# Side-chain swaps in an antibody Fv against a Brevundimonas DUF6916 protein

The target is a DUF6916 domain-containing protein from an unclassified Brevundimonas.

Target sequence: MSVESPPMLLQAYHFTPFAGRQWLVDTQPKAITIQLDEVENLRGGMPGGRDPFVLIFSTPWDTLLVEGHYLMRPGQDAEAVSIHLIPTQTAPGPRRKYHAVFN

Starting Fv, numbered sequentially along each chain: VH: QVQLVESGGGVVQPGRSLRLSCAASGFTFRDSEMHWVRQTTGKGLEWVAIIWFKGSNKYYADSVKGRLTISRDNSKNTLYLQMNSLRVEDTALYYCARSELLRGGFLVGLDIWGQGTMVTVSS VL: DIQMTQSPSTLSASVGDRVTITCRASQSIGDNLAWYQQKPGKAPNLLIYKADNLYSGVPSRFSGSGSGTEFTLTISSLQPDDFATYYCQQADSILTFGQGTRVEIK

Backbone model:
Amino acid sequence: MSVESPPMLLQAYHFTPFAGRQWLVDTQPKAITIQLDEVENLRGGMPGGRDPFVLIFSTPWDTLLVEGHYLMRPGQDAEAVSIHLIPTQTAPGPRRKYHAVFN
Amino acid sequence: QVQLVESGGGVVQPGRSLRLSCAASGFTFRDSEMHWVRQTTGKGLEWVAIIWFKGSNKYYADSVKGRLTISRDNSKNTLYLQMNSLRVEDTALYYCARSELLRGGFLVGLDIWGQGTMVTVSS
Amino acid sequence: DIQMTQSPSTLSASVGDRVTITCRASQSIGDNLAWYQQKPGKAPNLLIYKADNLYSGVPSRFSGSGSGTEFTLTISSLQPDDFATYYCQQADSILTFGQGTRVEIK
């Protein structure tokens, strides 16, 4: 995703082009690769607010990100986006899963 | 002083059950992911199951799904493998193993292993 | 399932030899690979994680390299303590082991 750093709220459609694509997470001592698996629209939301959605990411099993805010980019030269990742405890599977909730 | 000790192996007939235990000491058990791995001469090392810290997320090799159940009791620092409907091909030395999380979020693979407990399934 | 294939299955070598063991993954696993050493009657010991990171306490004669689908373990100068079986293990999709490589005295 080419993030243009707009002043507006991020929307699901800013991410849907990158579903199935790898992102870089600015971690120390070096960046890691994470995959955007899915952009999931949610029901509800505040009147007059953003339509809510969830980003679902995955990392390799041997890579665990703790809950936190991460600077993430869809390519090495792209501008970073701050995303709050929450590891999922109930999503069984062979890779580690994370949700980013946008309300 | 970090130690894993398996127990509960033995000789059983096909179709029977066994429960394996793995006692952990010398590290913070509740913060570790725990695995069962088995070994035979014919297949070498075969991963069996993982249980995440806190015990809510589990995953199994296809060869054991529906028959083996991994669990943990963090208050007792103990990992379990409930083995039901045992088959001859389940005959193996069963290890418990720990994966350790490094600073920065990388796991170091299976860094601590027990010495194993033998399960023999034969008629 | 990600299959891991090691070669050779058995390798005969002398003390002092440079030994190289290869491991191939059936699909790309990035750098998410570990190496283990196992001696008869003992549990495996972790040697290398994330393809090229030496685990604490492992002698510096061991090294790993590779990414994607092809990986190597190198022992720069084989010592008597290094006659053992070596396993690779992918760590991208939980984990699977290679079939092992036995290093024997020539």
């Amino acid at each position: 995703m080419s993030v243009e750093s707009p002043p507006m709220l991020l929307q699901a459609y800013h991410f849907t082009p990158f579903a199935g694509r790898q992102w870089l997470v600015d971690t120390q001592p070096k960046a890691i690769t994470i995959q955007l698996d899915e952009v999931e629209n949610l029901r509800g939301g505040m009147p007059g607010g953003r339509d809510p959605f969830v980003l679902i990411f995955s990392t390799p099993w041997d890579t665990l990100l703790v809950e936190g805010h991460y600077l993430m980019r869809p390519g090495q030269d792209a501008e970073a986006v701050s995303i709050h990742l929450i590891p999922t405890q109930t999503a069984p599977g062979p890779r580690r899963k994370y949700h980013a909730v946008f309300n | 002083q970090v130690q894993l000790v398996e127990s509960g192996g033995g000789v059983v007939q096909p179709g029977r059950s066994l429960r394996l235990s793995c006692a952990a000491s010398g590290f913070t058990f509740r913060d570790s992911e725990m695995h069962w791995v088995r070994q035979t001469t014919g297949k070498g090392l075969e991963w069996v199951a993982i249980i995440w810290f806190k015990g809510s997320n589990k995953y199994y090799a296809d060869s054991v799904k529906g028959r083996l159940t991994i669990s943990r009791d963090n208050s007792k620092n103990t990992l379990y493998l409930q083995m039901n409907s045992l088959r001859v091909e389940d005959t193996a030395l069963y290890y418990c193993a720990r994966s350790e999380l490094l600073r920065g979020g990388f796991l170091v693979g299976l860094d601590i292993w027990g010495q194993g407990t033998m399960v023999t399934v034969s008629s | 399932d990600i299959q891991m294939t090691q070669s050779p299955s058995t390798l005969s070598a002398s003390v002092g030899d440079r030994v190289t063991i290869t491991c191939r993954a059936s699909q790309s696993i990035g750098d998410n690979l570990a190496w283990y050493q196992q001696k008869p009657g003992k549990a495996p010991n972790l040697l290398i994680y994330k393809a090229d990171n030496l685990y604490s306490g492992v002698p510096s004669r061991f090294s790993g390299s590779g990414s994607g689908t092809e990986f190597t373990l190198t022992i720069s100068s084989l010592q008597p303590d290094d006659f053992a079986t070596y396993y690779c293990q992918q760590a991208d999709s939980i984990l699977t082991f290679g079939q092992g490589t036995r290093v024997e005295i020539k």

All structures and outcomes here are computed rather than measured, and real binding may differ.

## 1. H:S99V

The swap H:S99V replaces a CDR-H3 serine that rests against target W61 (H: and L: mark the binder's heavy and light chains, and target residues have no prefix). It merits a look because it is predicted to impair binding.

The variant has no reliable placement on the target, so its contacts are unknown. A β-branched valine may be too bulky for the space beside the indole ring. The starting design remains the baseline.

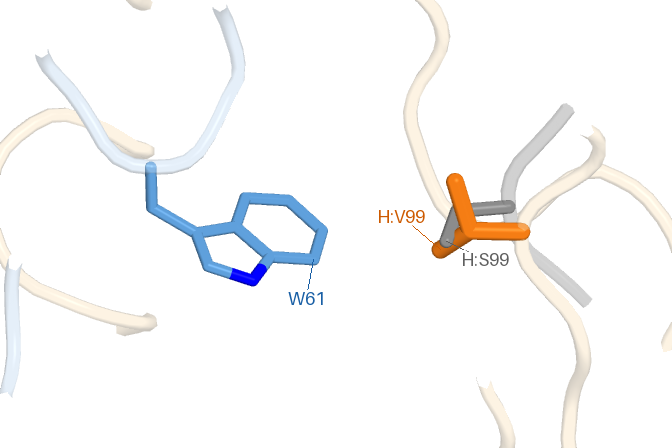
H:S99V beside target W61, with the old side chain in gray, the new one in orange and the target in blue. Dashes in these pictures mark polar contacts in a single prediction; the discussion ignores those that don't recur across predictions.

## 2. H:E33Q, H:G104T, H:L107H and L:I94W

H:E33Q neutralizes a glutamate that hydrogen-bonds to W61 and forms a salt bridge with R96, while H:G104T alters a glycine with no lasting contact. H:L107H and L:I94W replace residues that lie against D62 and P94, respectively, and bond to them backbone to backbone. With these swaps in place, the target is predicted to be engaged far worse than by the baseline.

No dependable bound structure emerges. Losing the salt bridge or crowding P94 could be costly, but the swaps cannot be judged separately. None is kept.

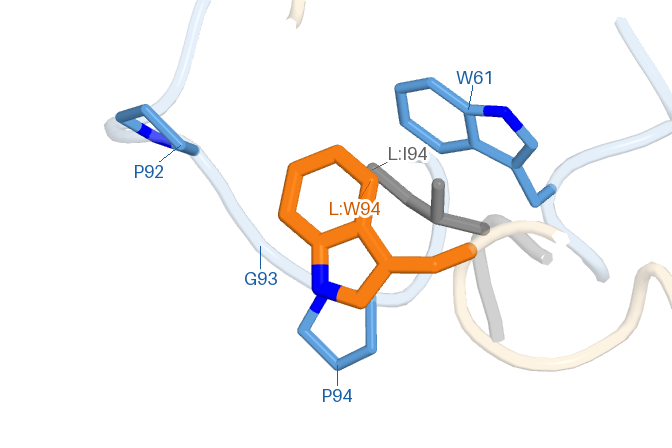
L:I94W with target W61, P92, G93 and P94.

## 3. H:L102I

H:L102I moves the branch point of a CDR-H3 side chain that has no persistent contact with the target. Predicted affinity stays at about the baseline level.

The isoleucine also stays clear of the target, which probably explains the tolerance. Nearby, H:L107 picks up packing against W61 without evident benefit. The baseline keeps its leucine.

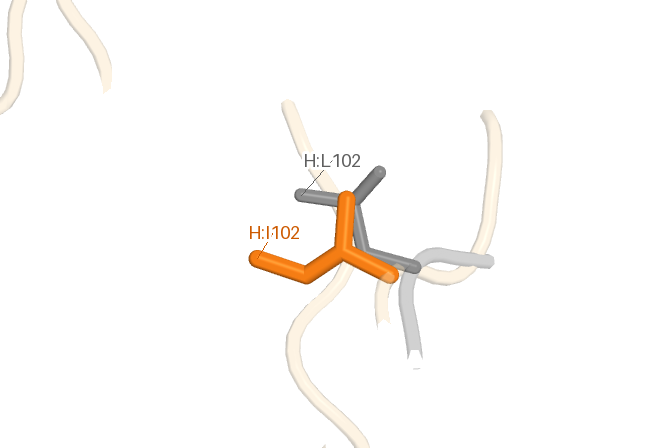
H:L102I, with no target residue near enough to draw.

## 4. H:N57E and L:S93E

H:N57E replaces a CDR-H2 asparagine that grazes Q89, A91 and P92, and L:S93E replaces a CDR-L3 serine that just reaches P94. The binder with both swaps is predicted to outbind the baseline.

H:E57 now packs against Q89, and L:E93 against P94 and R95, while H:F106 loses touch with T63. The longer side chains seem to turn glancing contacts into fuller ones, and negative charge may suit a stretch bearing R95 and R96, although no new salt bridge appears. Either swap could supply the gain, and both enter the baseline.

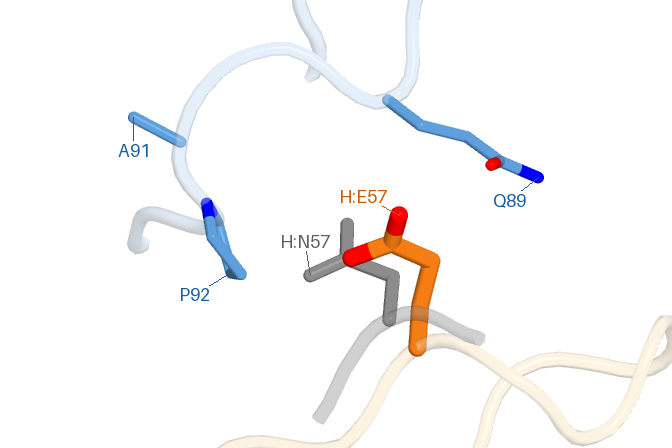
H:N57E with target Q89, A91 and P92.

## 5. H:F53L and L:A91Y

H:F53L shrinks a CDR-H2 residue that leans on L64. L:A91Y enlarges a CDR-L3 alanine that sits against W61 and D62 and shares backbone hydrogen bonds with both. Checked computationally, the pair looks like a large downgrade in binding.

The complex is too uncertain for contacts to be read. Tyrosine may be hard to fit where the two backbones approach so closely, though H:F53L could also contribute. Both swaps are dropped.

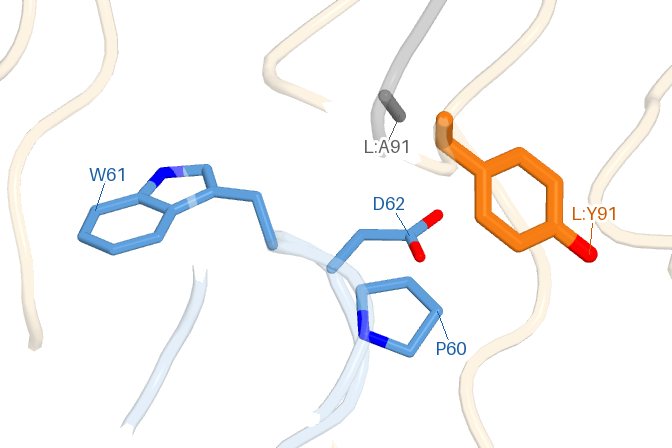
L:A91Y with target P60, W61 and D62.

## 6. H:L101P

H:L101P puts proline in place of a CDR-H3 leucine that packs against L64. With this swap, the modelled complex seems about as tightly bound as the baseline.

Proline only brushes L64. The leucine's hydrophobic contact may be worth little, or a stiffer loop may offset its loss. The swap is not adopted.

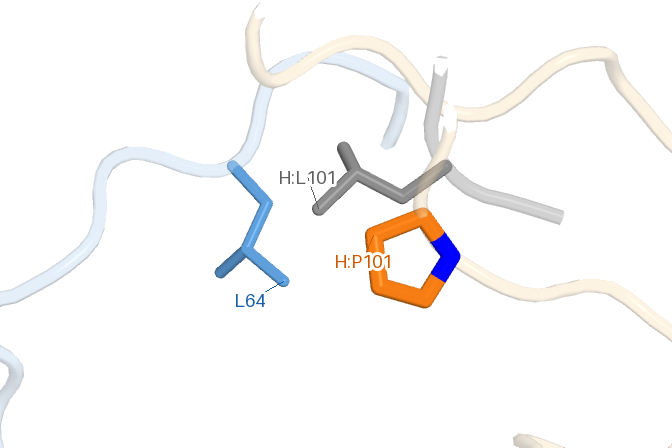
H:L101P beside target L64.

## 7. H:F53P, H:G104A, H:F106W and L:N32F

H:F53P removes the ring that meets L64, H:G104A adds a methyl group to a glycine skimming Q28, and H:F106W enlarges the ring lying on I32. L:N32F replaces a CDR-L1 asparagine set against P60 and D62. The combination deserves attention because it is predicted to impair binding severely.

H:W106 spreads over Q28, P29, K30 and I32 and hydrogen-bonds to the Q28 backbone. H:A104 lightly touches T27, L64, L65 and Y70, while H:P53 has no stable contact. L:F32 still meets P60 and D62, and L:D92 gains packing on P60.

These contacts do not explain the loss. Proline may strain CDR-H2, or a phenyl ring may be a poor neighbor for the D62 carboxylate. A broader footprint is evidently no guarantee of better predicted binding, and the baseline stands.

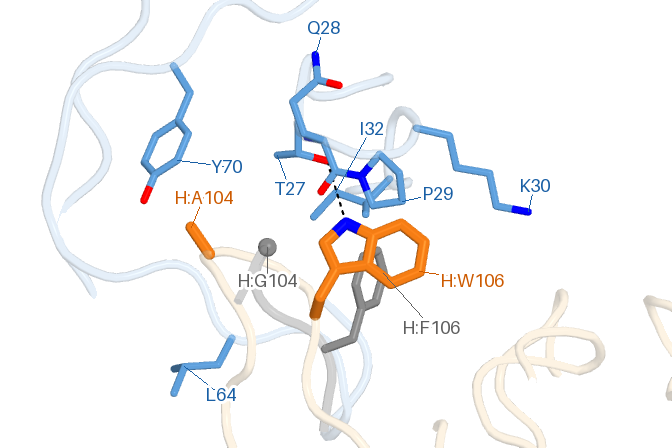
H:F106W and H:G104A with target T27, Q28, P29, K30, I32, L64 and Y70.

## 8. L:N32S

L:N32S shortens the CDR-L1 side chain that lies against P60 and D62. With serine in place, the target is predicted to be engaged better than by the baseline.

L:S32 trades that packing for a hydrogen bond to D62, and H:F106 regains contact with T63. An aspartate entering an interface gives up water and benefits from replacement partners, which a small hydroxyl side chain can plausibly provide without crowding. The gain belongs to this swap alone, and it joins the baseline.

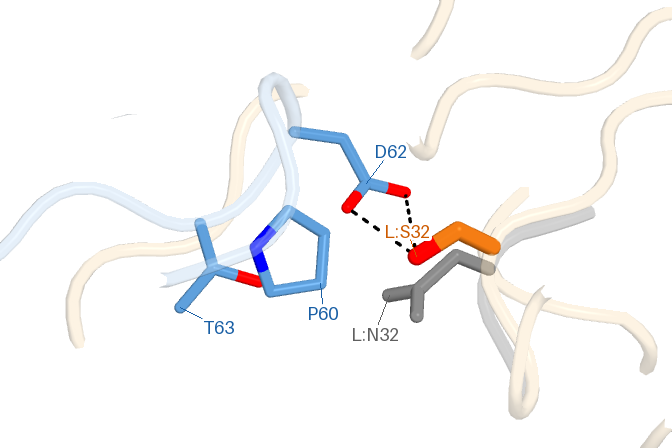
L:N32S with target P60, D62 and T63.

## 9. H:F53M, H:G105E, L:A91L and L:E93D

H:F53M and H:G105E alter residues that meet L64, the first by packing and the second by a backbone hydrogen bond. L:A91L enlarges the alanine beside W61 and D62, and L:E93D shortens the glutamate lying on P94 and R95. Predicted affinity increases relative to the baseline.

H:E105 and L:L91 preserve their predecessors' contacts, H:M53 no longer holds the target, and L:D93 packs only against R95. Elsewhere, H:Y59 gains a hydrogen bond to Q89 and L:D92 settles against P60. H:F106 leaves I32 and T63, and L:I94 loses its backbone bond to P94.

Leucine may fill the space beside W61 better than alanine, but no single swap can be credited. The contacts of H:F53 and H:F106 appear dispensable in this setting. All four swaps pass into the baseline.

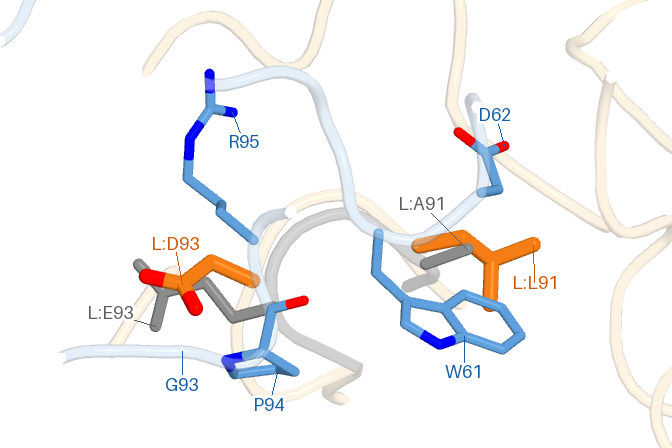
L:A91L and L:E93D with target W61, D62, G93, P94 and R95.

## 10. H:L107N

H:L107N puts a polar amide in place of a similarly shaped leucine that packs against W61 and D62 and bonds to the D62 backbone. This binder is predicted to underperform the baseline by a wide margin.

Asparagine keeps the same contacts, and L:I94 now reaches W61. However, H:W52 parts from R96, L:D93 parts from R95, and the hydrogen bond from H:Y59 to Q89 disappears. A likely cause is the cost of burying an amide against the indole, perhaps with a shift that loosens other parts of the interface. Leucine stays.

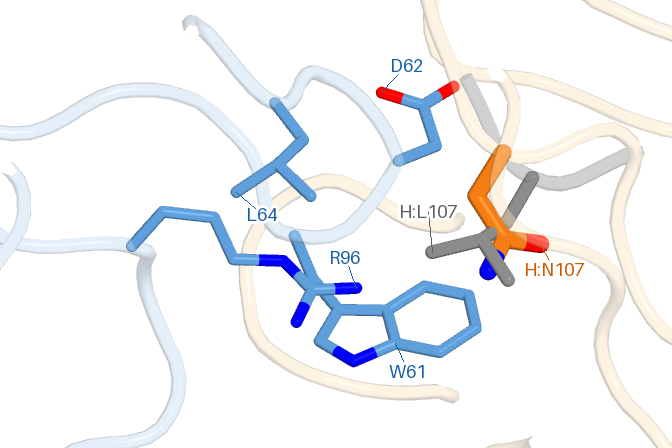
H:L107N with target W61, D62, L64 and R96.

## 11. H:G104N

H:G104N adds a side chain to a CDR-H3 glycine that, in the current baseline, only grazes L64. In the computed comparison, binding looks essentially unchanged.

Asparagine makes the same faint contact. The position probably lies at the rim, where an amide can remain in water. The baseline retains glycine.

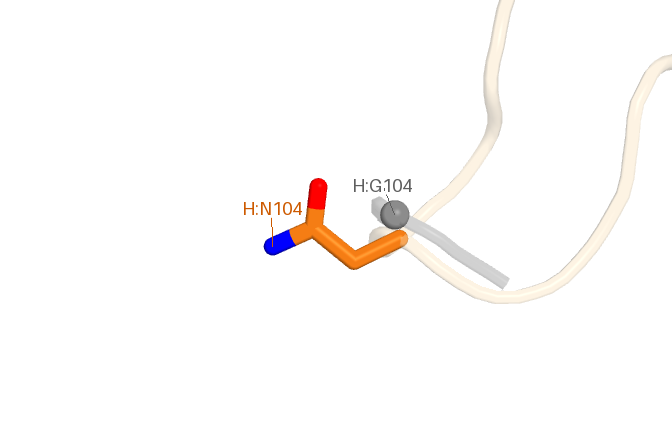
H:G104N, with no target residue within drawing distance.

## 12. L:D92E

L:D92E lengthens a CDR-L3 aspartate that touches P60, shares a backbone hydrogen bond with W61 and forms a salt bridge with R95. With glutamate, the modelled complex seems more loosely bound than the baseline.

All those interactions persist, while H:F106 returns to I32 and L:D93 hydrogen-bonds to the R95 backbone. The contacts therefore leave the decline unexplained. Possibly the longer side chain must give up more freedom to make the same salt bridge. Aspartate is retained.

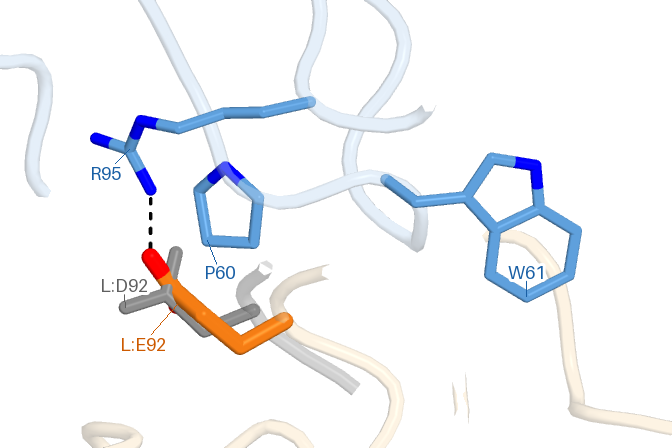
L:D92E with target P60, W61 and R95.

## 13. H:Y59M, L:S32P, L:L91Y and L:D93E

H:Y59M removes a tyrosine that hydrogen-bonds to Q89 and covers G93 and P94, and L:S32P removes the serine bonded to D62. L:L91Y places a ring beside W61 and D62, while L:D93E extends the residue against R95. Assessed by computation, the set looks like a major downgrade in binding.

The variant finds no trustworthy position on the target. Neither methionine nor proline can replace a hydroxyl, and tyrosine at L:91 again accompanies a large loss, as in variant 5. Any of these could be responsible, and the baseline is unchanged.

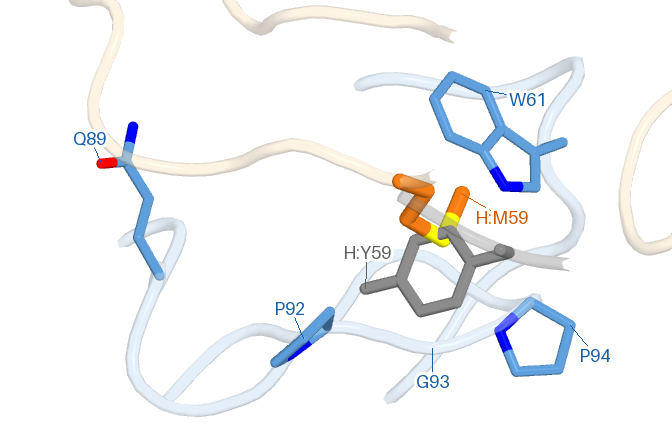
H:Y59M with target W61, Q89, P92, G93 and P94.

## 14. L:L91F

L:L91F substitutes an aromatic ring for the leucine that packs against W61 and D62 and bonds to their backbones. The swap is instructive because it is predicted to impair binding.

Phenylalanine keeps those contacts, and H:E33 adds packing against W61, so no missing interaction accounts for the result. Together with the tyrosine variants, it suggests a space that accepts a branched aliphatic group more readily than a rigid, flat ring. Leucine remains.

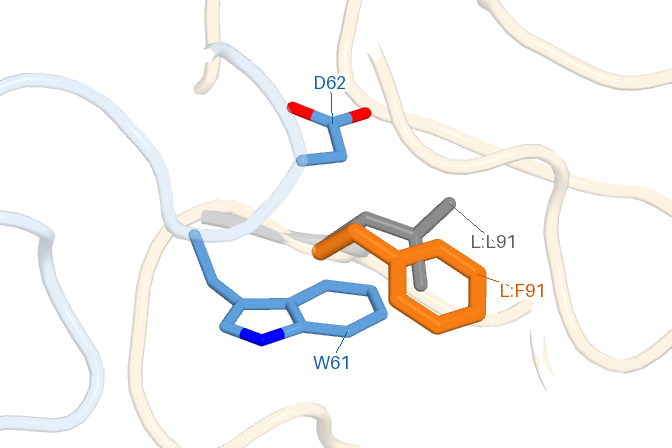
L:L91F with target W61 and D62.

## 15. H:S99D, H:L101F, L:D31S and L:D93Q

H:S99D brings charge to a position against W61, and H:L101F enlarges the residue on L64. L:D31S removes the salt-bridge partner of K30, and L:D93Q neutralizes the residue beside R95. With these swaps, the target is predicted to be engaged far less well than by the baseline.

The bound arrangement is too doubtful to describe. Burying a carboxylate against the indole and withdrawing acids from K30 and R95 are plausible costs, but they cannot be separated here. No swap is carried forward.

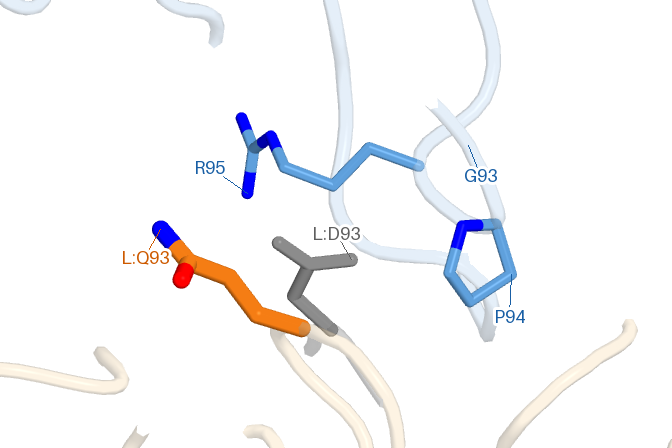
L:D93Q, overlaid on the baseline's pose, with target G93, P94 and R95.

## The resulting design and what the target favors

Variant 9 is the best overall, carrying H:F53M, H:N57E, H:G105E, L:N32S, L:A91L and L:S93D relative to the start. It is predicted to bind far better than the starting design, and its interface is modelled with confidence.

Final Fv: VH: QVQLVESGGGVVQPGRSLRLSCAASGFTFRDSEMHWVRQTTGKGLEWVAIIWMKGSEKYYADSVKGRLTISRDNSKNTLYLQMNSLRVEDTALYYCARSELLRGEFLVGLDIWGQGTMVTVSS VL: DIQMTQSPSTLSASVGDRVTITCRASQSIGDSLAWYQQKPGKAPNLLIYKADNLYSGVPSRFSGSGSGTEFTLTISSLQPDDFATYYCQQLDDILTFGQGTRVEIK

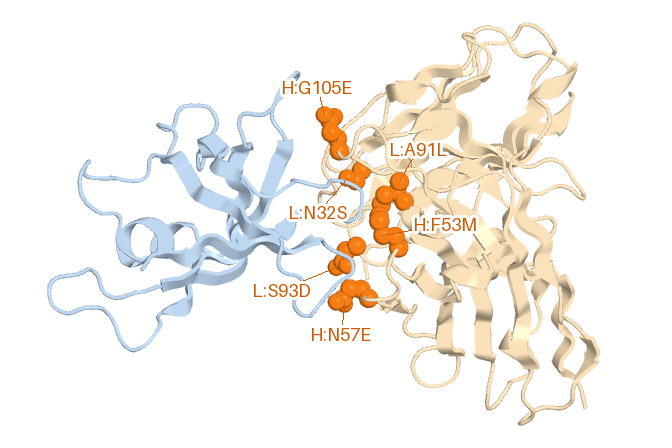
The whole final complex, with the target in pale blue, the binder in pale orange and side chains that differ from the start as orange spheres.

The predictions favor a close, largely nonpolar fit around target W61, lined by H:H35, H:I50, H:S99, H:L107, L:L91 and L:L95. They prefer a small serine at H:99 and leucine at H:107 and L:91. The neighboring D62 suits polar partners: a hydrogen bond from L:S32, a salt bridge from L:K50 and backbone bonds from both CDR3 loops.

Around this center, the favored design meets basic residues with acids, pairing H:E33 with R96, L:D31 with K30 and L:D92 with R95. Length matters at L:92, where aspartate is preferred to glutamate. H:Y59 and H:E57 meet Q89, and L:D93 meets R95, though their individual worth is untested. H:101, H:102 and H:104 tolerate the single swaps tried without gaining from them.

The predictions argue against valine at H:99, an amide at H:107 and aromatic rings at L:91. Side chains of suitable size and polarity around W61 and D62 appear to matter more than a wider footprint.